The target was a DUF1993 domain-containing protein, with this sequence: MASLYDMSVPIYTQALKNTLAFLKKGEAWCKDNGHPVEKLLEGKLAEDMKPLPFQICTISNTAKLTCVRIAGTENDPWEDNETTFEQLYERITKTIKFLEKVKPEDFAGKEQSQVVMKTGVGDFKFTGLSYLQSFALPNFFFHEMAAYAILRNQGVPIGKFDYLGSAGQDAEKVQTS

The starting design was a 75-residue minibinder: SNMTRAELRAEYLRELREYRERYAGRGAGDAESPSEEVTDDMIERVVDEVIDDDSLSDDQKLNTAIFNLALIQMQ

Here is the predicted structure of the unmutated complex.
């Protein structure tokens, strides 16, 4: 049976690596085609959606806070003030390093434990399992996809491979009939 | 209850506006993103998202609408 750790930390880590890679493609594309990097950094998918740095800070916080809230990992609060690609790379790298230090055993037995998510409009109670399945994983991928889509919508020539990364390495072709 | 849809909608709008007043000025704590002002347009939107969902009880509709206020601020 996959643990809450197996269904969170390795998944976040690979997705963060994929995001780092396609962000670097976006910055390089701007340089190679004479576009200011603000084309991407200030890009929004809609008037009521946040620009690229917010999307990256949100996947960073979602991954970190999954560990804090389910596993009891000590929180290291980070300001959400990145405005450059270099700062976004640093944020993603810092998040990956935080996840690398998380102990798998701290997730053990947390499936039915209470998790409280505190927000500016109220506190919401989950179990460790429902927090991960119903909120944290969907929230992470919503904002990673938003980051991808901002770049793609602006014209960066990235595709589904850039979003999924190395998924093909985990798969083998099945011989039919 | 035997309330009409319009009466129920008015009740949910009133409850969410009162909820907003109770939580005005509250910090985000360890939230995923900073808290932003909850507008009347946001309140109407989250009520209208749940009011016709027959799979939800009245209490579930109110709880879902409040949770969705947090989600709207995080886009």
């Amino acid at each position: 049976m996959a643990s809450l750790y197996d269904m969170s930390v390795p998944i976040y880590t690979q997705a963060l690596k994929n995001t780092l890679a396609f962000l670097k493609k976006g910055e390089a594309w701007c340089k190679d085609n004479g576009h200011p990097v603000e084309k991407l950094l200030e890009g929004k998918l809609a008037e009521d959606m946040k620009p690229l740095p917010f999307q990256i800070c949100t996947i960073s916080n979602t991954a970190k806070l999954t560990c804090v809230r389910i596993a009891g990992t000590e929180n290291d609060p980070w300001e959400d003030n990145e405005t450059t690609f270099e700062q976004l790379y640093e944020r993603i790298t810092k998040t990956i390093k935080f996840l690398e230090k998380v102990k798998p055993e701290d997730f053990a037995g947390k499936e039915q434990s209470q998790v409280v998510m505190k927000t500016g409009v109220g506190d919401f109670k989950f179990t460790g399992l429902s927090y991960l399945q119903s909120f944290a994983l969907p929230n992470f991928f919503f904002h990673e996809m938003a980051a991808y889509a901002i770049l793609r919508n602006q014209g960066v020539p990235i595709g589904k491979f850039d979003y999924l990364g190395s998924a093909g390495q985990d798969a083998e072709k099945v011989q039919t009939s | 209850s035997n309330m009409t849809r319009a009466e129920l909608r008015a009740e949910y709008l009133r409850e969410l506006r009162e909820y907003r007043e109770r939580y005005a000025g509250r910090g985000a704590g360890d939230a995923e993103s900073p808290s932003e002002e909850v507008t009347d347009d946001m309140i109407e939107r989250v009520v209208d998202e749940v009011i016709d969902d027959d799979s939800l009880s009245d209490d579930q509709k109110l709880n879902t609408a409040i949770f969705n206020l947090a989600l709207i601020q995080m886009q």

The target site included a stretch from M117 to F126, with the G120–V121 loop between two strands, and a helical surface bearing F54, N61, T62, R69, F135 and H143. At the start, binder I66, F67 and A70 in helix 3 lay against the target strands, and binder Y19 met target V121. Binder R26, D30, E36 and R45 formed salt bridges with target D123, R69, K50 and D48, respectively. All structures and binding outcomes described here were computed, not measured.

Each design made one or more swaps in the parent, the best binder up to that point.

## Design 1: D30K + A70R

D30K + A70R was computed to be unfavorable. In the parent, binder D30 paired with target R69 and touched K118, while binder A70 rested on target T119. The variant could not be placed reliably, so its contacts were unknown. Added positive charge near target R69 and K118 may have been repelled, but neither swap was tested alone.

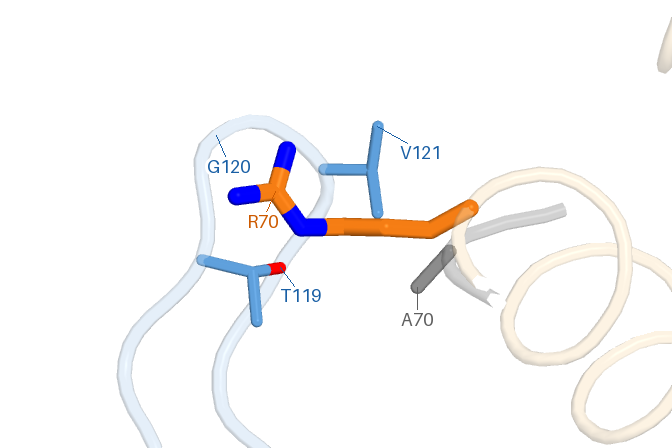
The A70R swap is shown with target T119, G120 and V121, with the old side chain in gray, the new one in orange and target residues in blue. These views use one predicted model apiece and draw its polar contacts as dashes; the text follows the consensus of the predictions, so the two can differ.

## Design 2: R45L

The predicted effect of R45L was neutral, and the parent was kept. Binder R45, in helix 2, had formed a salt bridge with target D48, whereas leucine found no lasting partner. That charge pair therefore appeared dispensable.

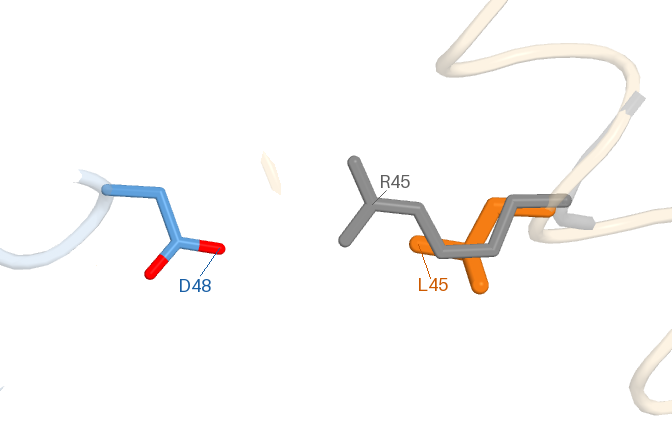
The R45L swap is shown with target D48.

## Design 3: R26K

R26K left the prediction essentially unchanged. The binder's loop arginine had lain against target G122 and paired with D123. Lysine kept the positive charge but held neither contact, suggesting that these interactions contributed little in the starting design.

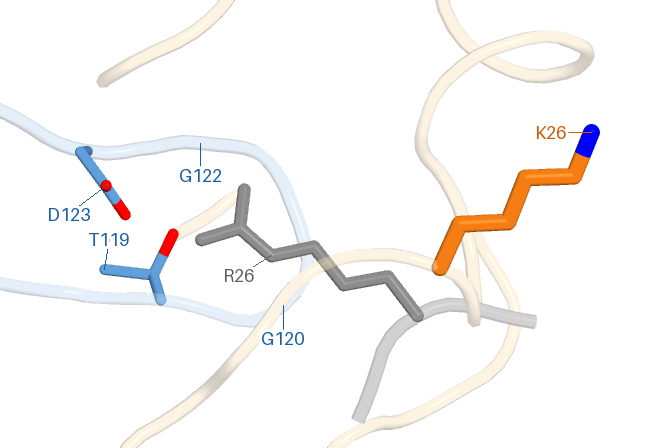
R26K is drawn with target T119, G120, G122 and D123.

## Design 4: A6E + S33G

A6E + S33G was computed to be neutral. Binder position 6, in helix 1, had no stable target contact as either residue. Loop residue S33 had none either, and glycine only grazed target D80. Elsewhere, binder Y19 gained contact with target G122, and binder R26 approached the like-charged target K118. Neither swap was retained.

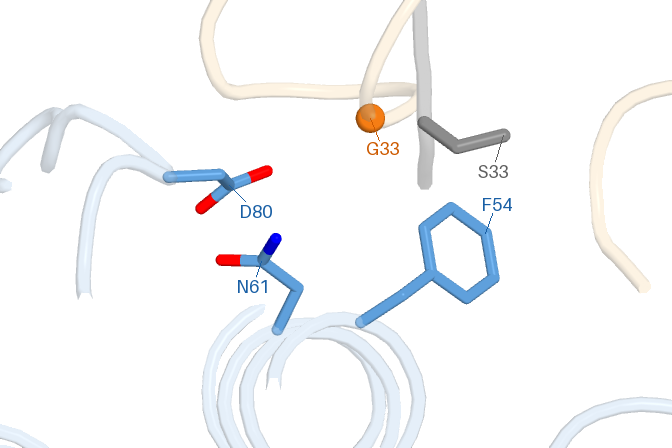
S33G appears with target F54, N61 and D80.

## Design 5: Y23R + F67I

For Y23R + F67I, the predicted effect was negative. Binder Y23, in helix 1, had only brushed target G120 to G122, but F67 in helix 3 had nestled among target M117, F124, F126 and F135. No dependable bound arrangement emerged for the variant. Isoleucine may have filled this hydrophobic patch less well than an aromatic ring, although the new arginine could also have contributed.

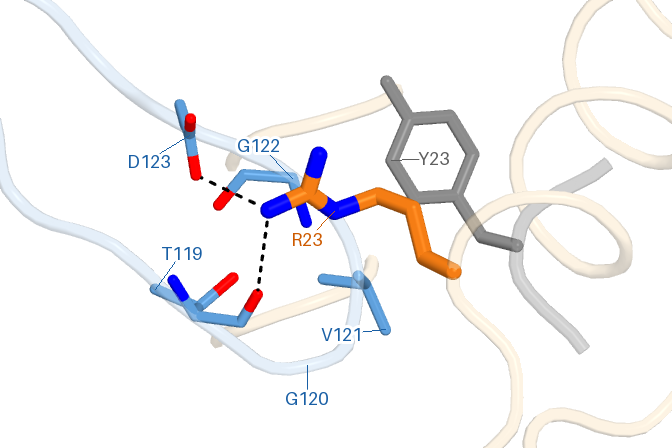
Y23R is shown with target residues T119 through D123.

## Design 6: Y23S + M74T

Y23S + M74T made no appreciable difference to the prediction. At binder position 23, serine replaced the tyrosine's glancing contacts with a hydrogen bond to the backbone of target V121. Near the binder's C terminus, T74 leaned on target F54 where methionine had met F135, and the backbone hydrogen bond to target H143 persisted. The parent stayed in place.

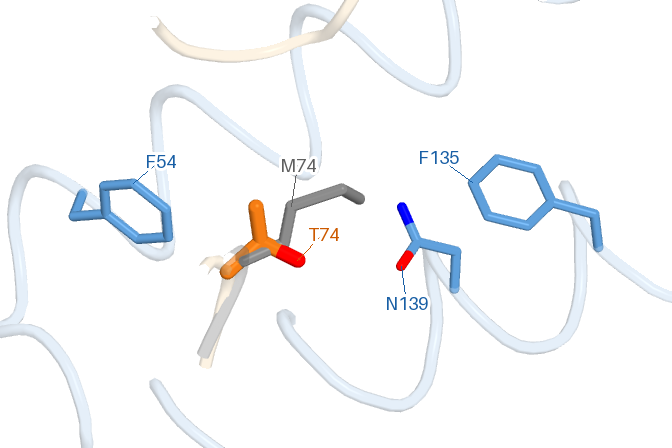
M74T is drawn with target F54, F135 and N139.

## Design 7: E32Y + R45Y

The predicted effect of E32Y + R45Y was neutral. Binder loop residue E32 had skimmed target N61, L65 and D80, whereas tyrosine hydrogen-bonded to target T62 and lay against F135. Binder A31 also gained contact with target N61. However, position 45 lost its salt bridge to target D48, and binder Y19 and M74 released target V121 and F135, respectively. These gains and losses may have cancelled.

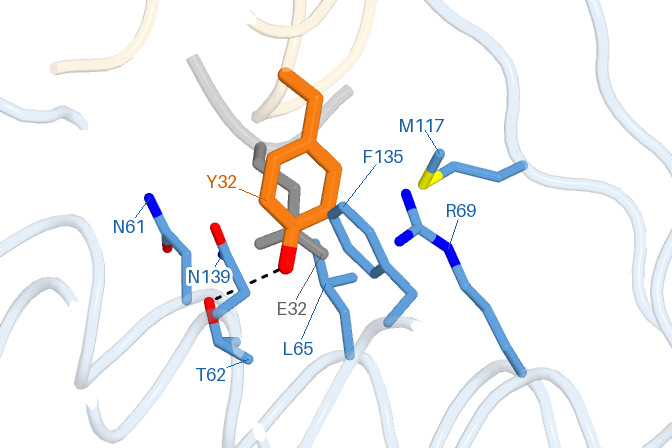
E32Y is shown with target residues including N61, T62, R69 and F135.

## Design 8: R26E + F67L

R26E + F67L was computed to be unfavorable, and the modelled complex was too uncertain to assign new contacts. The first swap put a negative charge where binder R26 had paired with the acidic target D123. The second removed the ring that had met target M117, F124, F126 and F135. Charge repulsion, poorer hydrophobic packing or both could have been responsible.

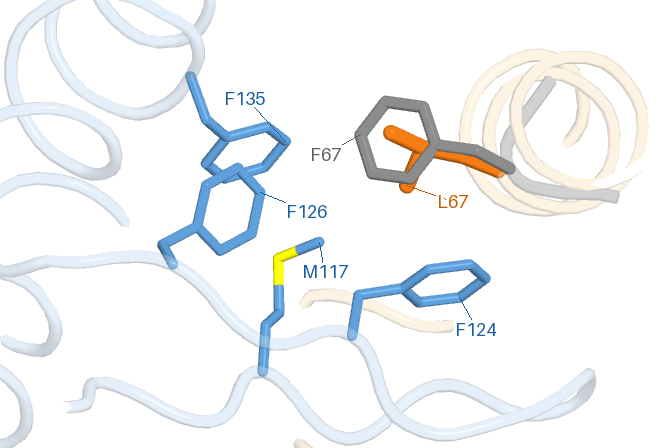
F67L appears with target M117, F124, F126 and F135.

## Design 9: V38M + A70Q

V38M + A70Q came out about level with the parent and was not kept. In the binder loop, M38 made fuller contact with target V121 than valine had. In helix 3, Q70 also met target V121, whereas alanine had rested on T119. Binder M74 moved from target F135 to F54. Position 70 thus seemed able to accept a longer, uncharged side chain, at least in this pairing.

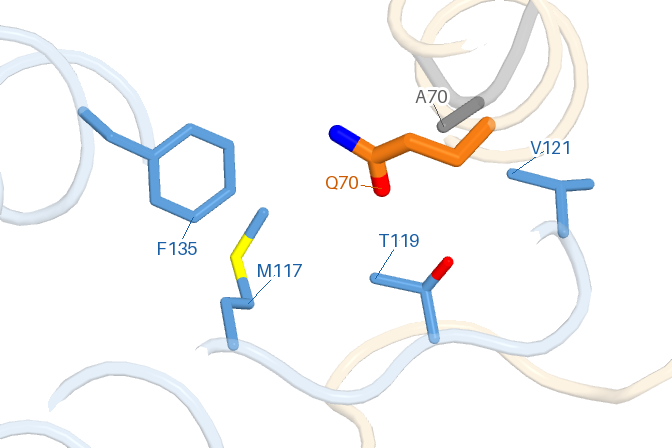
A70Q is drawn with target M117, T119, V121 and F135.

## Design 10: A28Q + Q75V

A28Q + Q75V was computed to be neutral. Binder loop position 28 stayed in marginal contact with target G120 and now also brushed T119. The terminal valine, like glutamine, lay against target M49 and hydrogen-bonded to K50 and Q55. Those bonds used the binder's backbone, which probably explained why the side chain could change.

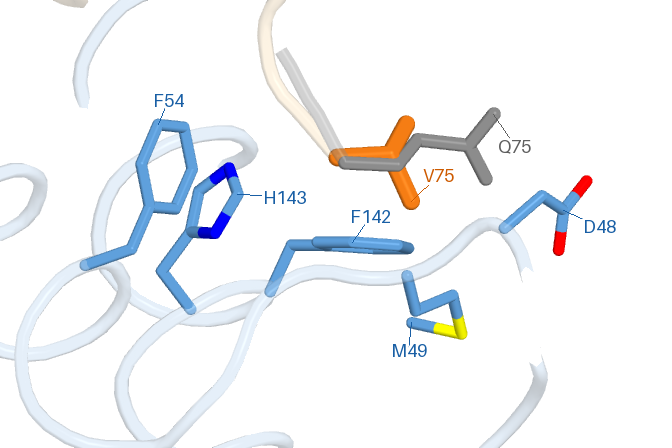
Q75V is shown with target D48, M49, F54, F142 and H143.

## Design 11: A31L + E32D

The predicted effect of A31L + E32D was strongly positive, and this design became the parent. Binder A31 had lacked a stable contact, and E32 had only skimmed the target. Now L31 lay against target T119, and the backbones of both loop residues hydrogen-bonded to target N61. D32 also formed a hydrogen bond with target T62, a salt bridge with R69 and a contact with F135.

Elsewhere, binder D30 gave up its salt bridge to target R69, and binder Y19 left target V121. Binder A28 reached target E79, while binder R26 settled against target K118 despite their like charges. The short aspartate plausibly suited the polar groups on the target's helical surface while leucine added nonpolar contact, but this design did not separate their contributions.

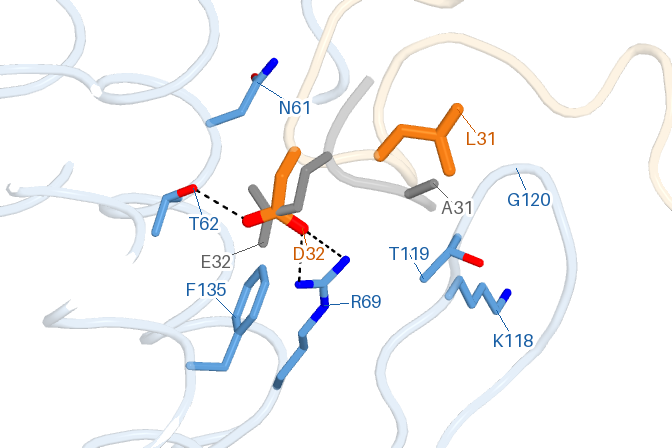
A31L + E32D is shown with target residues including N61, T62, R69, T119 and F135.

## Design 12: D32K

D32K was computed to be highly unfavorable. Lysine lost the aspartate's interactions with target N61, T62, R69 and F135 and lay against target D80 instead. The binder shifted, breaking the contacts of its R26, A28 and G29 with target T119, E79 and N75, respectively. Binder D30 regained its salt bridge to target R69 without rescuing the design. This single swap suggested that D32 anchored the loop at a site poorly suited to a long, positive side chain.

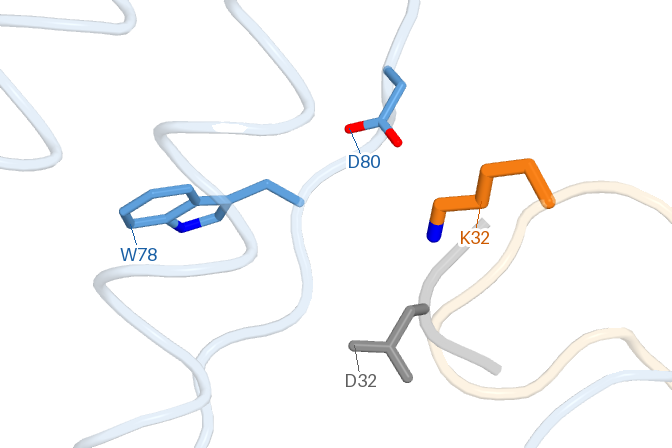
D32K is shown with target W78 and D80, with the old binder superimposed on the new pose.

## Design 13: Y23H + D32E

Y23H + D32E had a large negative predicted effect. In this parent, binder Y23 rested on target V121 and G122, contacts that histidine did not maintain. Binder E32 kept the bonds to target N61 and R69 but lost T62 and F135, lying along N61 and L65 instead. Binder Y19 returned to target V121, while binder A28 left target E79. Negative charge alone may have been insufficient at position 32, though the loss of Y23 could also have mattered.

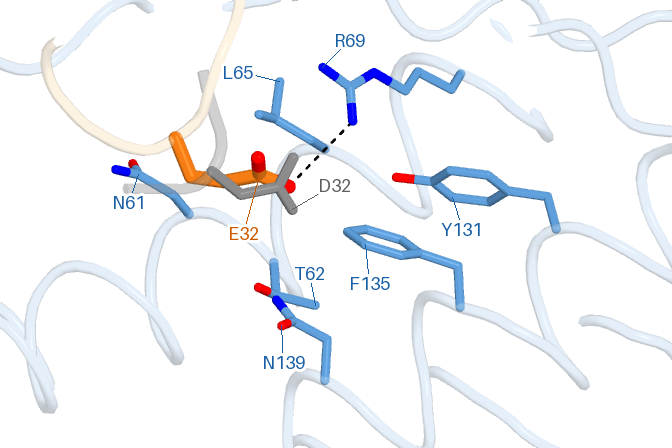
D32E appears with target residues including N61, T62, L65, R69 and F135.

## Design 14: L69V + M74Y

L69V + M74Y was computed to be strongly unfavorable. Binder L69, in helix 3, had sat against target V121, which the shorter valine scarcely reached. At binder position 74, tyrosine lost the contact with target F135 and the backbone hydrogen bond to H143, only grazing F54 and H143. Both swaps eroded contacts, so the penalty could not be assigned to either.

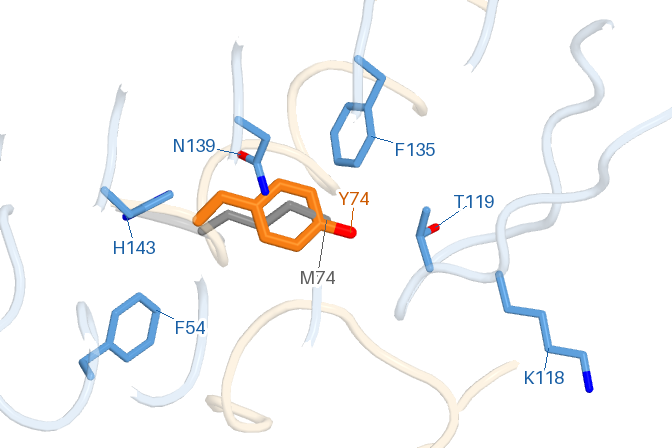
M74Y is drawn with target residues including F54, F135 and H143.

## Design 15: L69F

For L69F, the predicted effect was sharply negative. Binder L69 had contacted target V121, but the variant gave no trustworthy pose from which to explain the result. Phenylalanine is also hydrophobic, so size or shape was the likelier problem. Together with the valine variant, this hinted at a close fit for leucine.

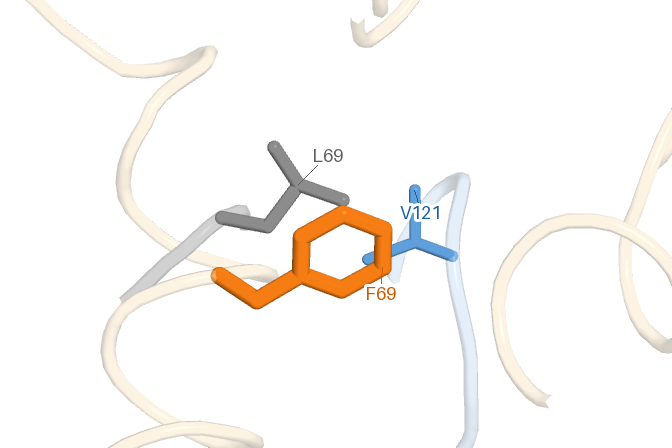
The L69F swap is shown with target V121.

## Design 16: Y23W + F67L

Y23W + F67L was computed to be very unfavorable. Binder W23 kept the contacts with target V121 and G122 and added a hydrogen bond to the V121 backbone. Binder L67 still reached target F124 but lost M117 and F126. Among other changes, binder A28 and P34 parted from target E79 and C57. Reduced packing at position 67 was a plausible cause, consistent with designs 5 and 8, although F67 was never swapped alone.

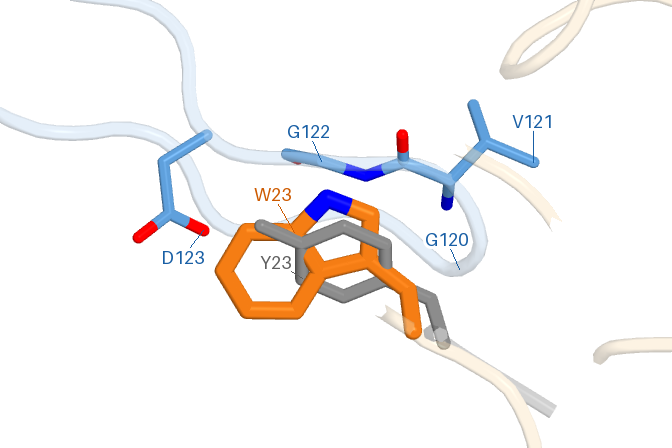
Y23W appears with target G120, V121, G122 and D123.

## Design 17: I66A

The predicted effect of I66A was positive, and the swap was carried forward. Alanine in binder helix 3 preserved the contact that isoleucine had made with target F124. Binder Y19 regained target V121, and binder L71 met target F135. Binder R26 hydrogen-bonded to the backbone of target G122, and its charge no longer sat close to that of target K118. The smaller side chain may have let the surrounding interface settle more comfortably.

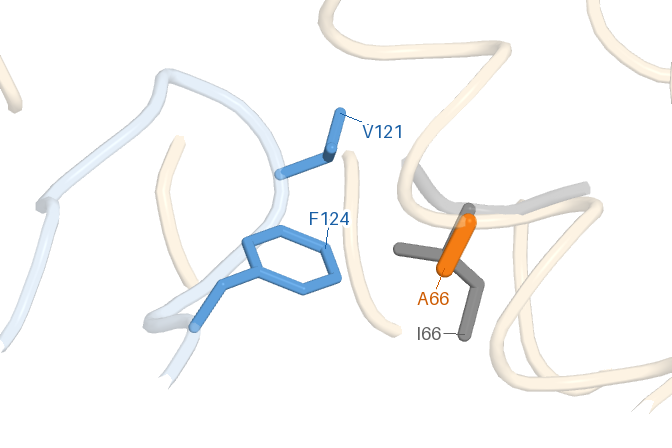
I66A is drawn with target V121 and F124.

## Final design and target preferences

The best design carried A31L + E32D + I66A and was computed to be far more favorable than the start, with a confidently predicted interface.

Its sequence was: SNMTRAELRAEYLRELREYRERYAGRGAGDLDSPSEEVTDDMIERVVDEVIDDDSLSDDQKLNTAAFNLALIQMQ

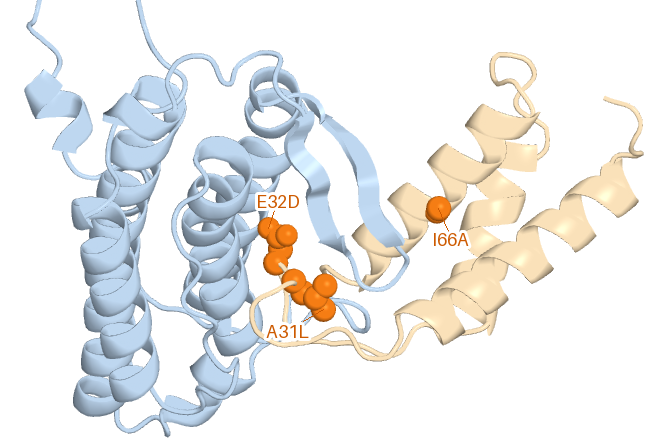
The final complex is shown with the target in pale blue, the binder in pale orange and the side chains that differ from the start as orange spheres.

The predictions favored a binder loop with a short acidic residue, D32, engaging target N61, T62, R69 and F135, alongside L31 on target T119. In binder helix 3, they favored a small residue at 66 against target F124, leucine at 69 against target V121 and, on the evidence of paired swaps, an aromatic ring at 67 against target M117, F124 and F126. Binder positions 6, 45 and 75 tolerated the swaps tried in the starting design.

The predictions argued most directly against lysine at binder position 32 and phenylalanine at 69. Less certainly, because the swaps came in pairs, they disfavored lengthening D32 to glutamate, making F67 aliphatic, shortening L69, reversing the charge at 26 or 30, and placing arginine at 70 or tyrosine at 74.